The target is a PqqD family protein from Gloeobacterales.

Target sequence: MNPAQANSTHPQARSDVLGEFLADGSAVLFDPLTSVAHELNPTAALVWDWCDGEHSADQIVAAVEECFGTGGQDCRRDVYYFLAYLEGLGLLARAGEQHP

Starting nanobody binder, numbered sequentially along its chain: QVQLQESGGGLVQPGGSLRLSCAASGSILGIADWGWYRQDPGKGRELVALILIDGSTNYAGSVKGRFTISRDNAKNTVYLEMSSLKPEDTAVYYCNAEVQPTPSFAIRFWGQGTQVTVSS

Modelled complex:
Amino acid sequence: MNPAQANSTHPQARSDVLGEFLADGSAVLFDPLTSVAHELNPTAALVWDWCDGEHSADQIVAAVEECFGTGGQDCRRDVYYFLAYLEGLGLLARAGEQHP
Amino acid sequence: QVQLQESGGGLVQPGGSLRLSCAASGSILGIADWGWYRQDPGKGRELVALILIDGSTNYAGSVKGRFTISRDNAKNTVYLEMSSLKPEDTAVYYCNAEVQPTPSFAIRFWGQGTQVTVSS
Repeated sequence: MNPAQANSTHPQARSDVLGEFLADGSAVLFDPLTSVAHELNPTAALVWDWCDGEHSADQIVAAVEECFGTGGQDCRRDVYYFLAYLEGLGLLARAGEQHP
Repeated sequence: QVQLQESGGGLVQPGGSLRLSCAASGSILGIADWGWYRQDPGKGRELVALILIDGSTNYAGSVKGRFTISRDNAKNTVYLEMSSLKPEDTAVYYCNAEVQPTPSFAIRFWGQGTQVTVSS
């Protein structure tokens, strides 16, 4: 049984992560729980910007394809992998669950 | 919980040596390169040394021959061996690590820094 990307239907960044977009489209994030600063390249910054709880993972794929001229299965696979990677870092909000 | 932890800074006399370490937590997977940067008060952050996954290195001219970067993949750790230290090496030293989970997406992680002070 494939629970259909239910866990990534509308990814949402943690609200306490501080962020700033730079002129080149990259972003700098600061996670106060880990005290780590993160620099995201422009493609990663776009994905992060769309993790607002209002866009599905497939809408994020479409945005990446449109903005950076990519397409096909590699882009979709890469976006889903990157979203899972952000979740593994603890940068995405979980719906009502305790942190592990 | 800190995901990058620098250590090894301190006060040292000119001509002395220090070894800096930076350990990444297990949640940071797939580190492709490590770097050390330093920042003087009132100045921008300057690259000191880089090491890639294949072991290739690059150094700032001001430290070449005196500093050595190395990595231990099993410990998820990077080191900076500093010798023949000079007062101008005084700075806060920051480690960073870059991952590219996919060819298109990159994240660079920065630690909080460790102070190195070279003075008599």

Every structure, gain, loss and neutral result here is computed rather than measured.

Problem: The binder's CDR1 residue L29 makes a backbone hydrogen bond to target Y85. True or false: L29E would impair recognition.

Solution: True, predicted recognition is impaired. E29 only grazes Y85, and binder I107 loses its packing against target F82. Both losses may contribute. The starting design remains the incumbent.

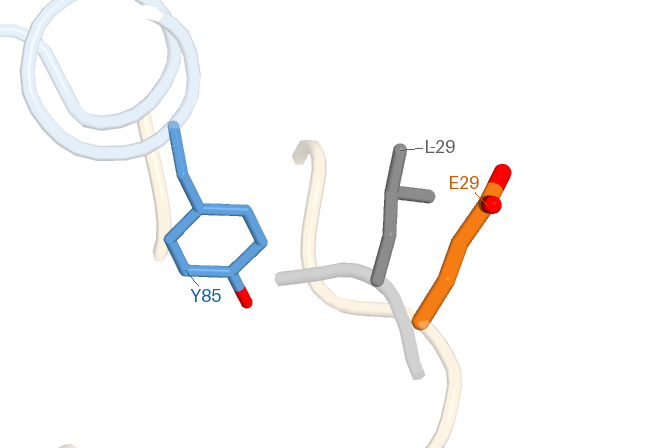
L29E beside target Y85, with the old side chain gray, the new one orange and the target blue. These views use one predicted model apiece and draw its polar contacts as dashes; some don't hold up in repeat predictions, and the text doesn't count them.

Problem: Binder Q100, in CDR3, has no stable target contact. Evaluate the effect of Q100F on affinity.

Solution: No discernible effect is predicted. F100 also makes no lasting contact, which may explain the indifference. The mutation is not kept.

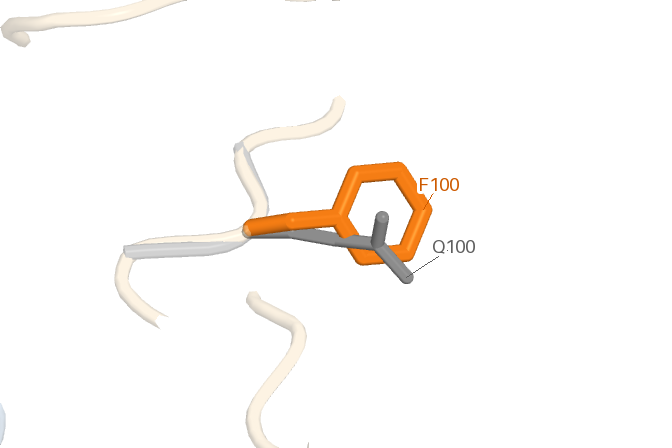
Q100F, with no target residue near enough to draw.

Problem: In CDR3, P101 packs against target Y81, F82 and Y85, and T102 against D78 and Y81. The binder's S104 backbone bonds to target N41 and T43, and its R108 backbone to E39. What do P101A, T102I, S104G and R108G together do to affinity?

Solution: They lower predicted affinity sharply, and the candidate cannot be placed reliably. Two glycines may loosen the loop, but no single mutation can be blamed.

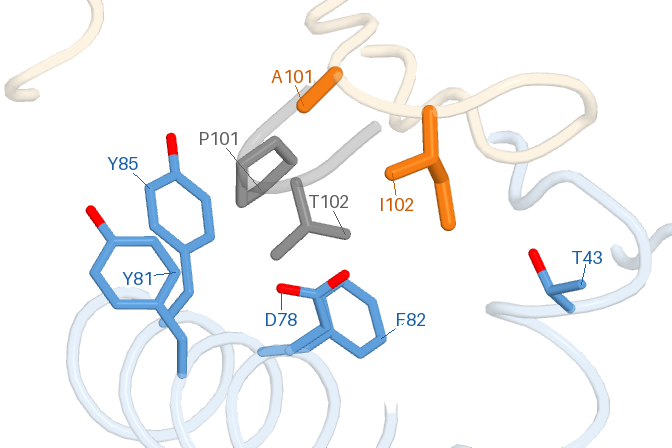
T102I and P101A, overlaid on the earlier pose, with target D78, Y81, F82 and Y85.

Problem: Suppose P101V alone replaces the proline lying against target Y81, F82 and Y85. What happens to binding?

Solution: It is predicted to improve, and this candidate becomes the incumbent. V101 keeps those aromatic partners, although binder L29 and V99 loosen their hold on Y85. A compact, branched side chain may fit this patch better.

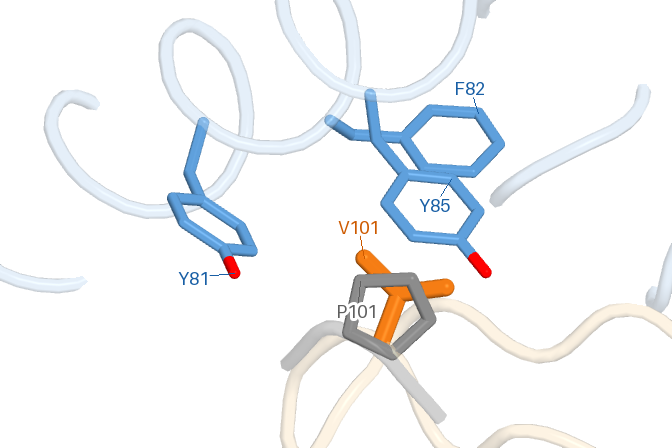
P101V against target Y81, F82 and Y85.

Problem: Binder I31 grazes target Y85, and S104 bonds to N41 and T43. Binder F105 sits among target T43, A44, V47, D78, V79 and F82, while I107 meets H38, L40, F82 and Y85. Briefly, what is expected of I31L, S104V, F105Y and I107P together?

Solution: They are expected to diminish binding greatly. No dependable pose emerges. A buried hydroxyl at 105 or a proline distorting the backbone at 107 could be responsible.

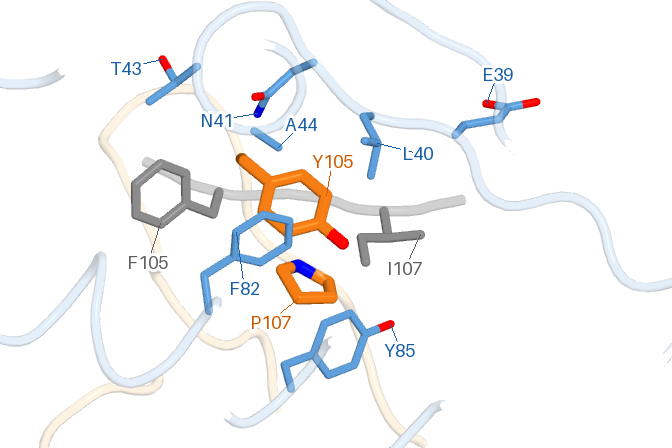
F105Y and I107P near target L40, N41, T43, A44, F82 and Y85.

Problem: Binder S104 bonds to target N41 and T43 through its backbone. Does S104H leave binding intact?

Solution: Yes, predicted binding is essentially untouched. Histidine keeps those bonds, adds hydrogen bonds to target T70 and D78, and packs against both and C75. The extra contacts bring no evident benefit, so serine stays.

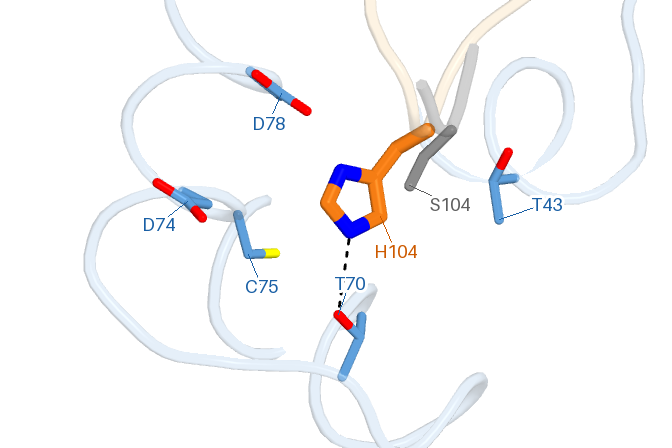
S104H with target T43, T70, C75 and D78.

Problem: Binder F105 nestles between target helices, touching A44, V47, V79 and F82 among others. True or false: F105N would impair recognition.

Solution: True, predicted recognition suffers severely, and the binding pose becomes uncertain. Small, polar asparagine probably cannot replace a phenyl ring in this largely nonpolar pocket.

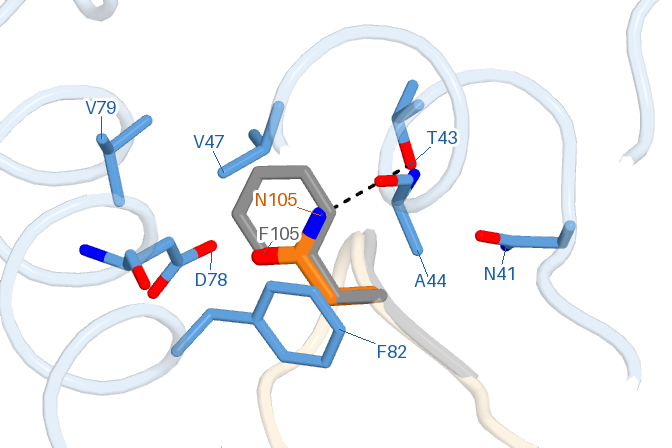
F105N among target T43, A44, V47, D78, V79 and F82.

Problem: Binder V101 rests on target Y81, F82 and Y85. Evaluate the effect of V101L on affinity.

Solution: Computed affinity decreases greatly. Leucine touches the same residues, but binder I107 loses target F82. The longer side chain may crowd its neighbor, though the contacts hardly explain so large a drop.

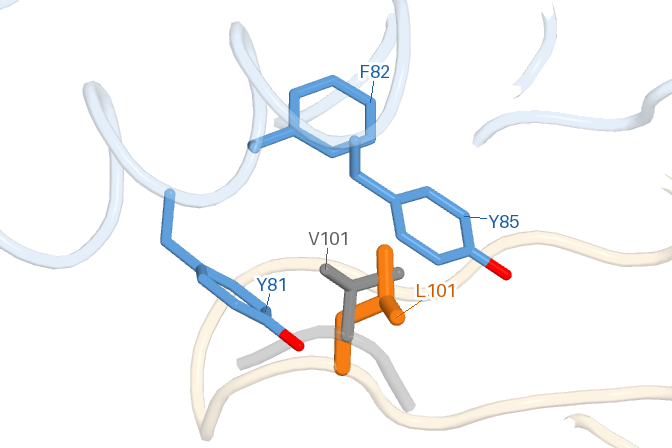
V101L against target Y81, F82 and Y85.

Problem: Binder I31 and V99 skim target Y85, T102 meets D78, and R108 holds E39 through a backbone bond, packing and a salt bridge. What do I31W, V99L, T102R and R108K do to affinity?

Solution: They lower it steeply in the prediction, leaving no trustworthy pose. Added bulk at 31, 99 and 102 may obstruct the fit, but the effects cannot be separated.

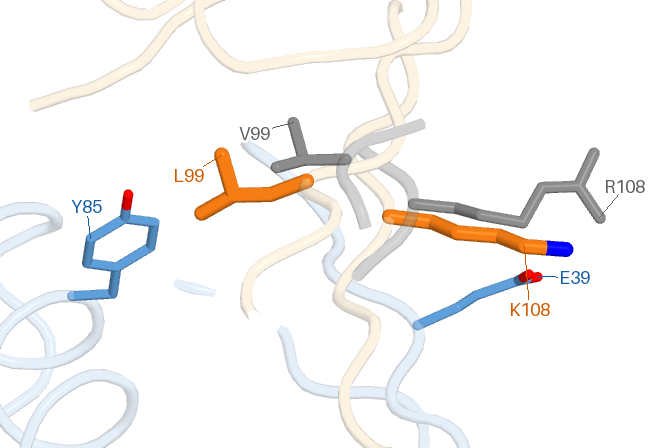
R108K and V99L with target E39 and Y85.

Problem: Suppose V101Y is introduced where the binder's valine meets target Y81, F82 and Y85. What happens to binding?

Solution: It is predicted to weaken drastically, and the candidate finds no convincing placement. Taken with leucine, tyrosine suggests that this position has little room beyond valine.

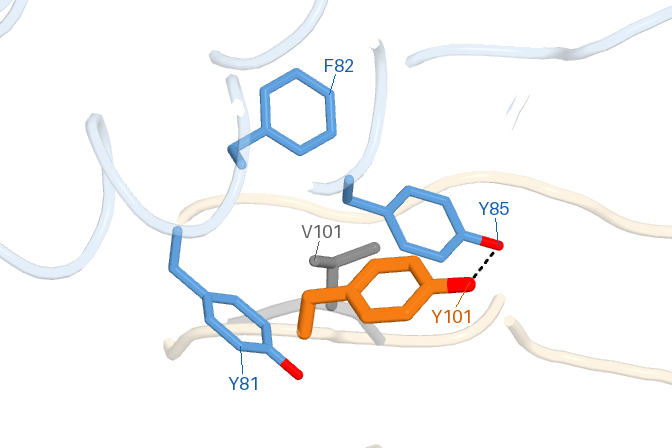
V101Y beside target Y81, F82 and Y85.

Problem: Binder S27 and V99 brush target Y85, T102 packs against D78, and the A106 backbone bonds to N41. In short, what is the expected effect of S27K, V99T, T102I and A106S?

Solution: Binding is expected to diminish greatly. S106 keeps the backbone bonds and I102 reaches target Y81 and F82, while binder V101 loses F82. Isoleucine may displace the valine, though the other mutations could matter as much.

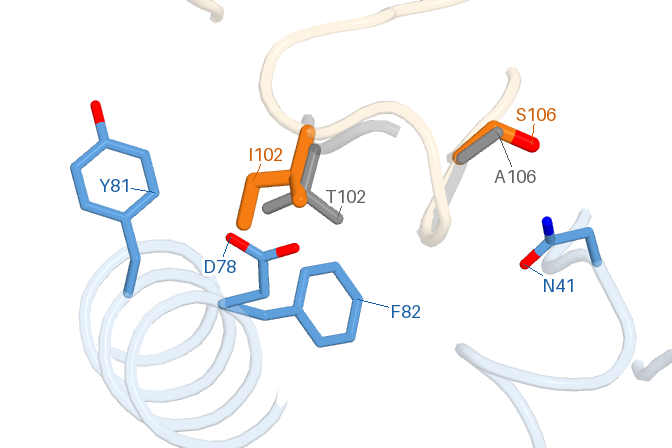
A106S and T102I with target N41, D78, Y81 and F82.

Problem: Binder A106 holds target N41 through backbone hydrogen bonds. Does A106V leave binding intact?

Solution: Yes, and predicted binding improves. Valine preserves the bonds and adds packing against N41. Its preference for an extended backbone may also help. The incumbent now carries P101V and A106V.

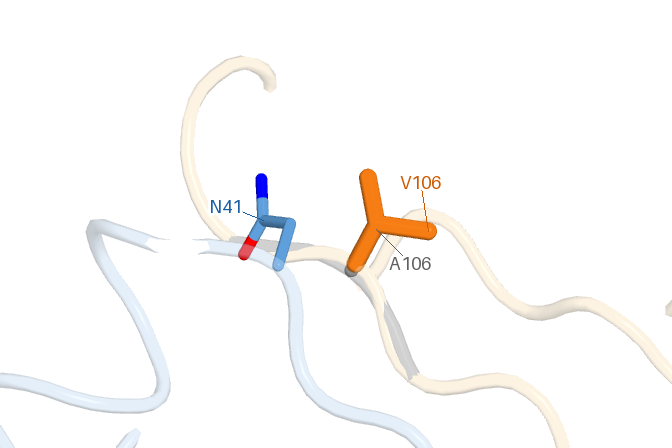
A106V beside target N41.

Problem: Binder I28 and P103 lightly touch target Y85 and D78 respectively, F105 fills the pocket between helices, and R108 pairs with target E39. True or false: I28V, P103V, F105W and R108K together would impair recognition.

Solution: True, modelled recognition is badly impaired, with no reliable pose. Tryptophan may overfill the pocket, but it is not tested alone.

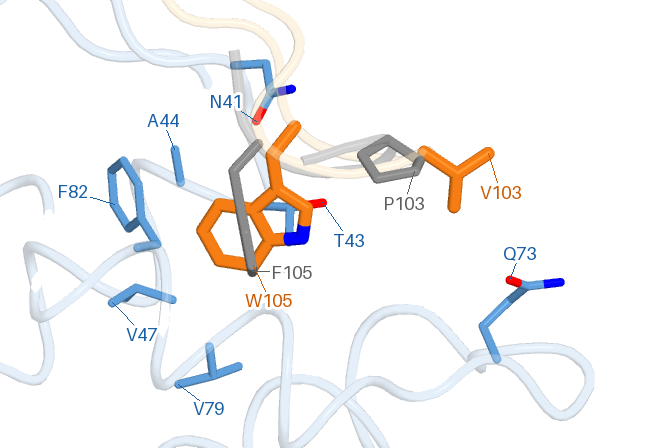
F105W and P103V near target T43, A44, V47, Q73, V79 and F82.

Problem: Binder S104 contributes backbone bonds to target N41 and T43. Evaluate the effect of S104L on affinity.

Solution: Predicted affinity shows no discernible change. Leucine retains the bonds and lies against target T70, C75 and D78. As with histidine, the backbone seems to matter more than the side chain, and serine stays.

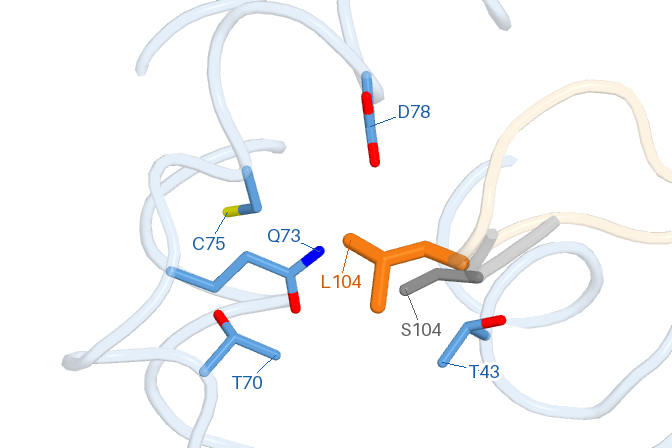
S104L with target T43, T70, C75 and D78.

Problem: Binder L29 and Q100 now lack stable contacts. I107 packs against target H38, L40, F82 and Y85, and binder F109 against V36, H38 and L89. What do L29F, Q100F, I107V and F109Y do to affinity?

Solution: They raise predicted affinity, and all four join the incumbent. F29 and F100 make no lasting contact, while V107 gives up Y85. Y109 loses L89 but hydrogen bonds to H38 and Y85, a plausible benefit that this candidate alone cannot establish.

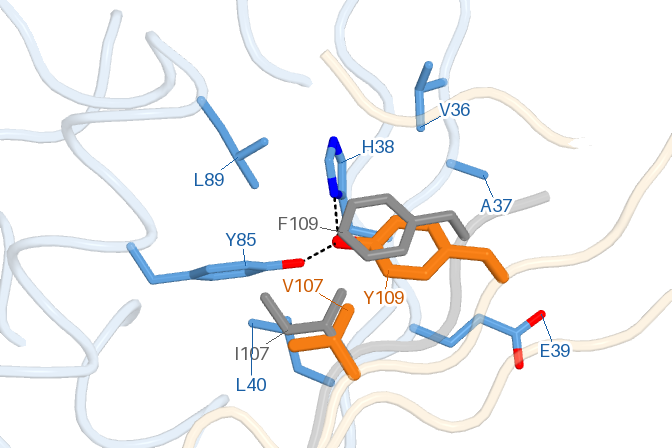
I107V and F109Y with target V36, H38, L40, Y85 and L89.

Problem: Binder Y109 packs against target V36 and H38 and hydrogen bonds to H38 and Y85. Suppose Y109F removes its hydroxyl. What happens to binding?

Solution: It is predicted to weaken. Phenylalanine lies against V36, H38, Y85 and L89 but cannot make those bonds. This reversal suggests that the hydroxyl helps, and Y109 stays.

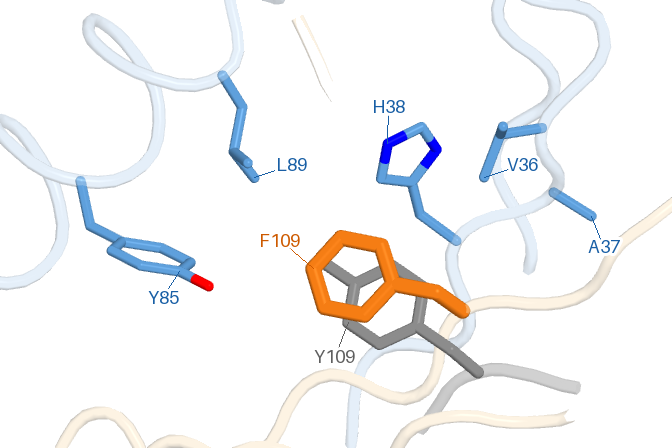
Y109F among target V36, H38, Y85 and L89.

The best design carries L29F, Q100F, P101V, A106V, I107V and F109Y, and is predicted to bind far better than the starting nanobody.

Final sequence: QVQLQESGGGLVQPGGSLRLSCAASGSIFGIADWGWYRQDPGKGRELVALILIDGSTNYAGSVKGRFTISRDNAKNTVYLEMSSLKPEDTAVYYCNAEVFVTPSFVVRYWGQGTQVTVSS

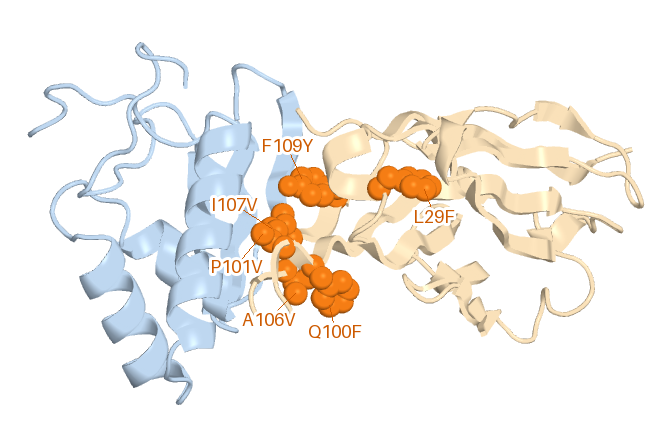
The final complex, with the target pale blue, the binder pale orange and the mutated side chains as orange spheres.

The predictions favor an interface carried by CDR3. Binder position 105 suits phenylalanine, seated in the mostly nonpolar pocket between target helices. Position 101 favors compact valine against target F82 and Y85, position 106 favors valine against N41, and position 109 favors tyrosine, whose hydroxyl can bond to H38 and Y85. A branched nonpolar residue at 107 covers target H38, L40 and F82.

The favored designs also keep backbone hydrogen bonds from binder 104, 106 and 108 to the target stretch holding E39, N41 and T43. The side chains tried alone at 100 and 104 make little difference. The predictions argue against glutamate at 29, leucine or tyrosine at 101, and asparagine at 105. Larger rings at 105, glycines at 104 and 108, and proline at 107 also warrant caution, though they appear only alongside other mutations.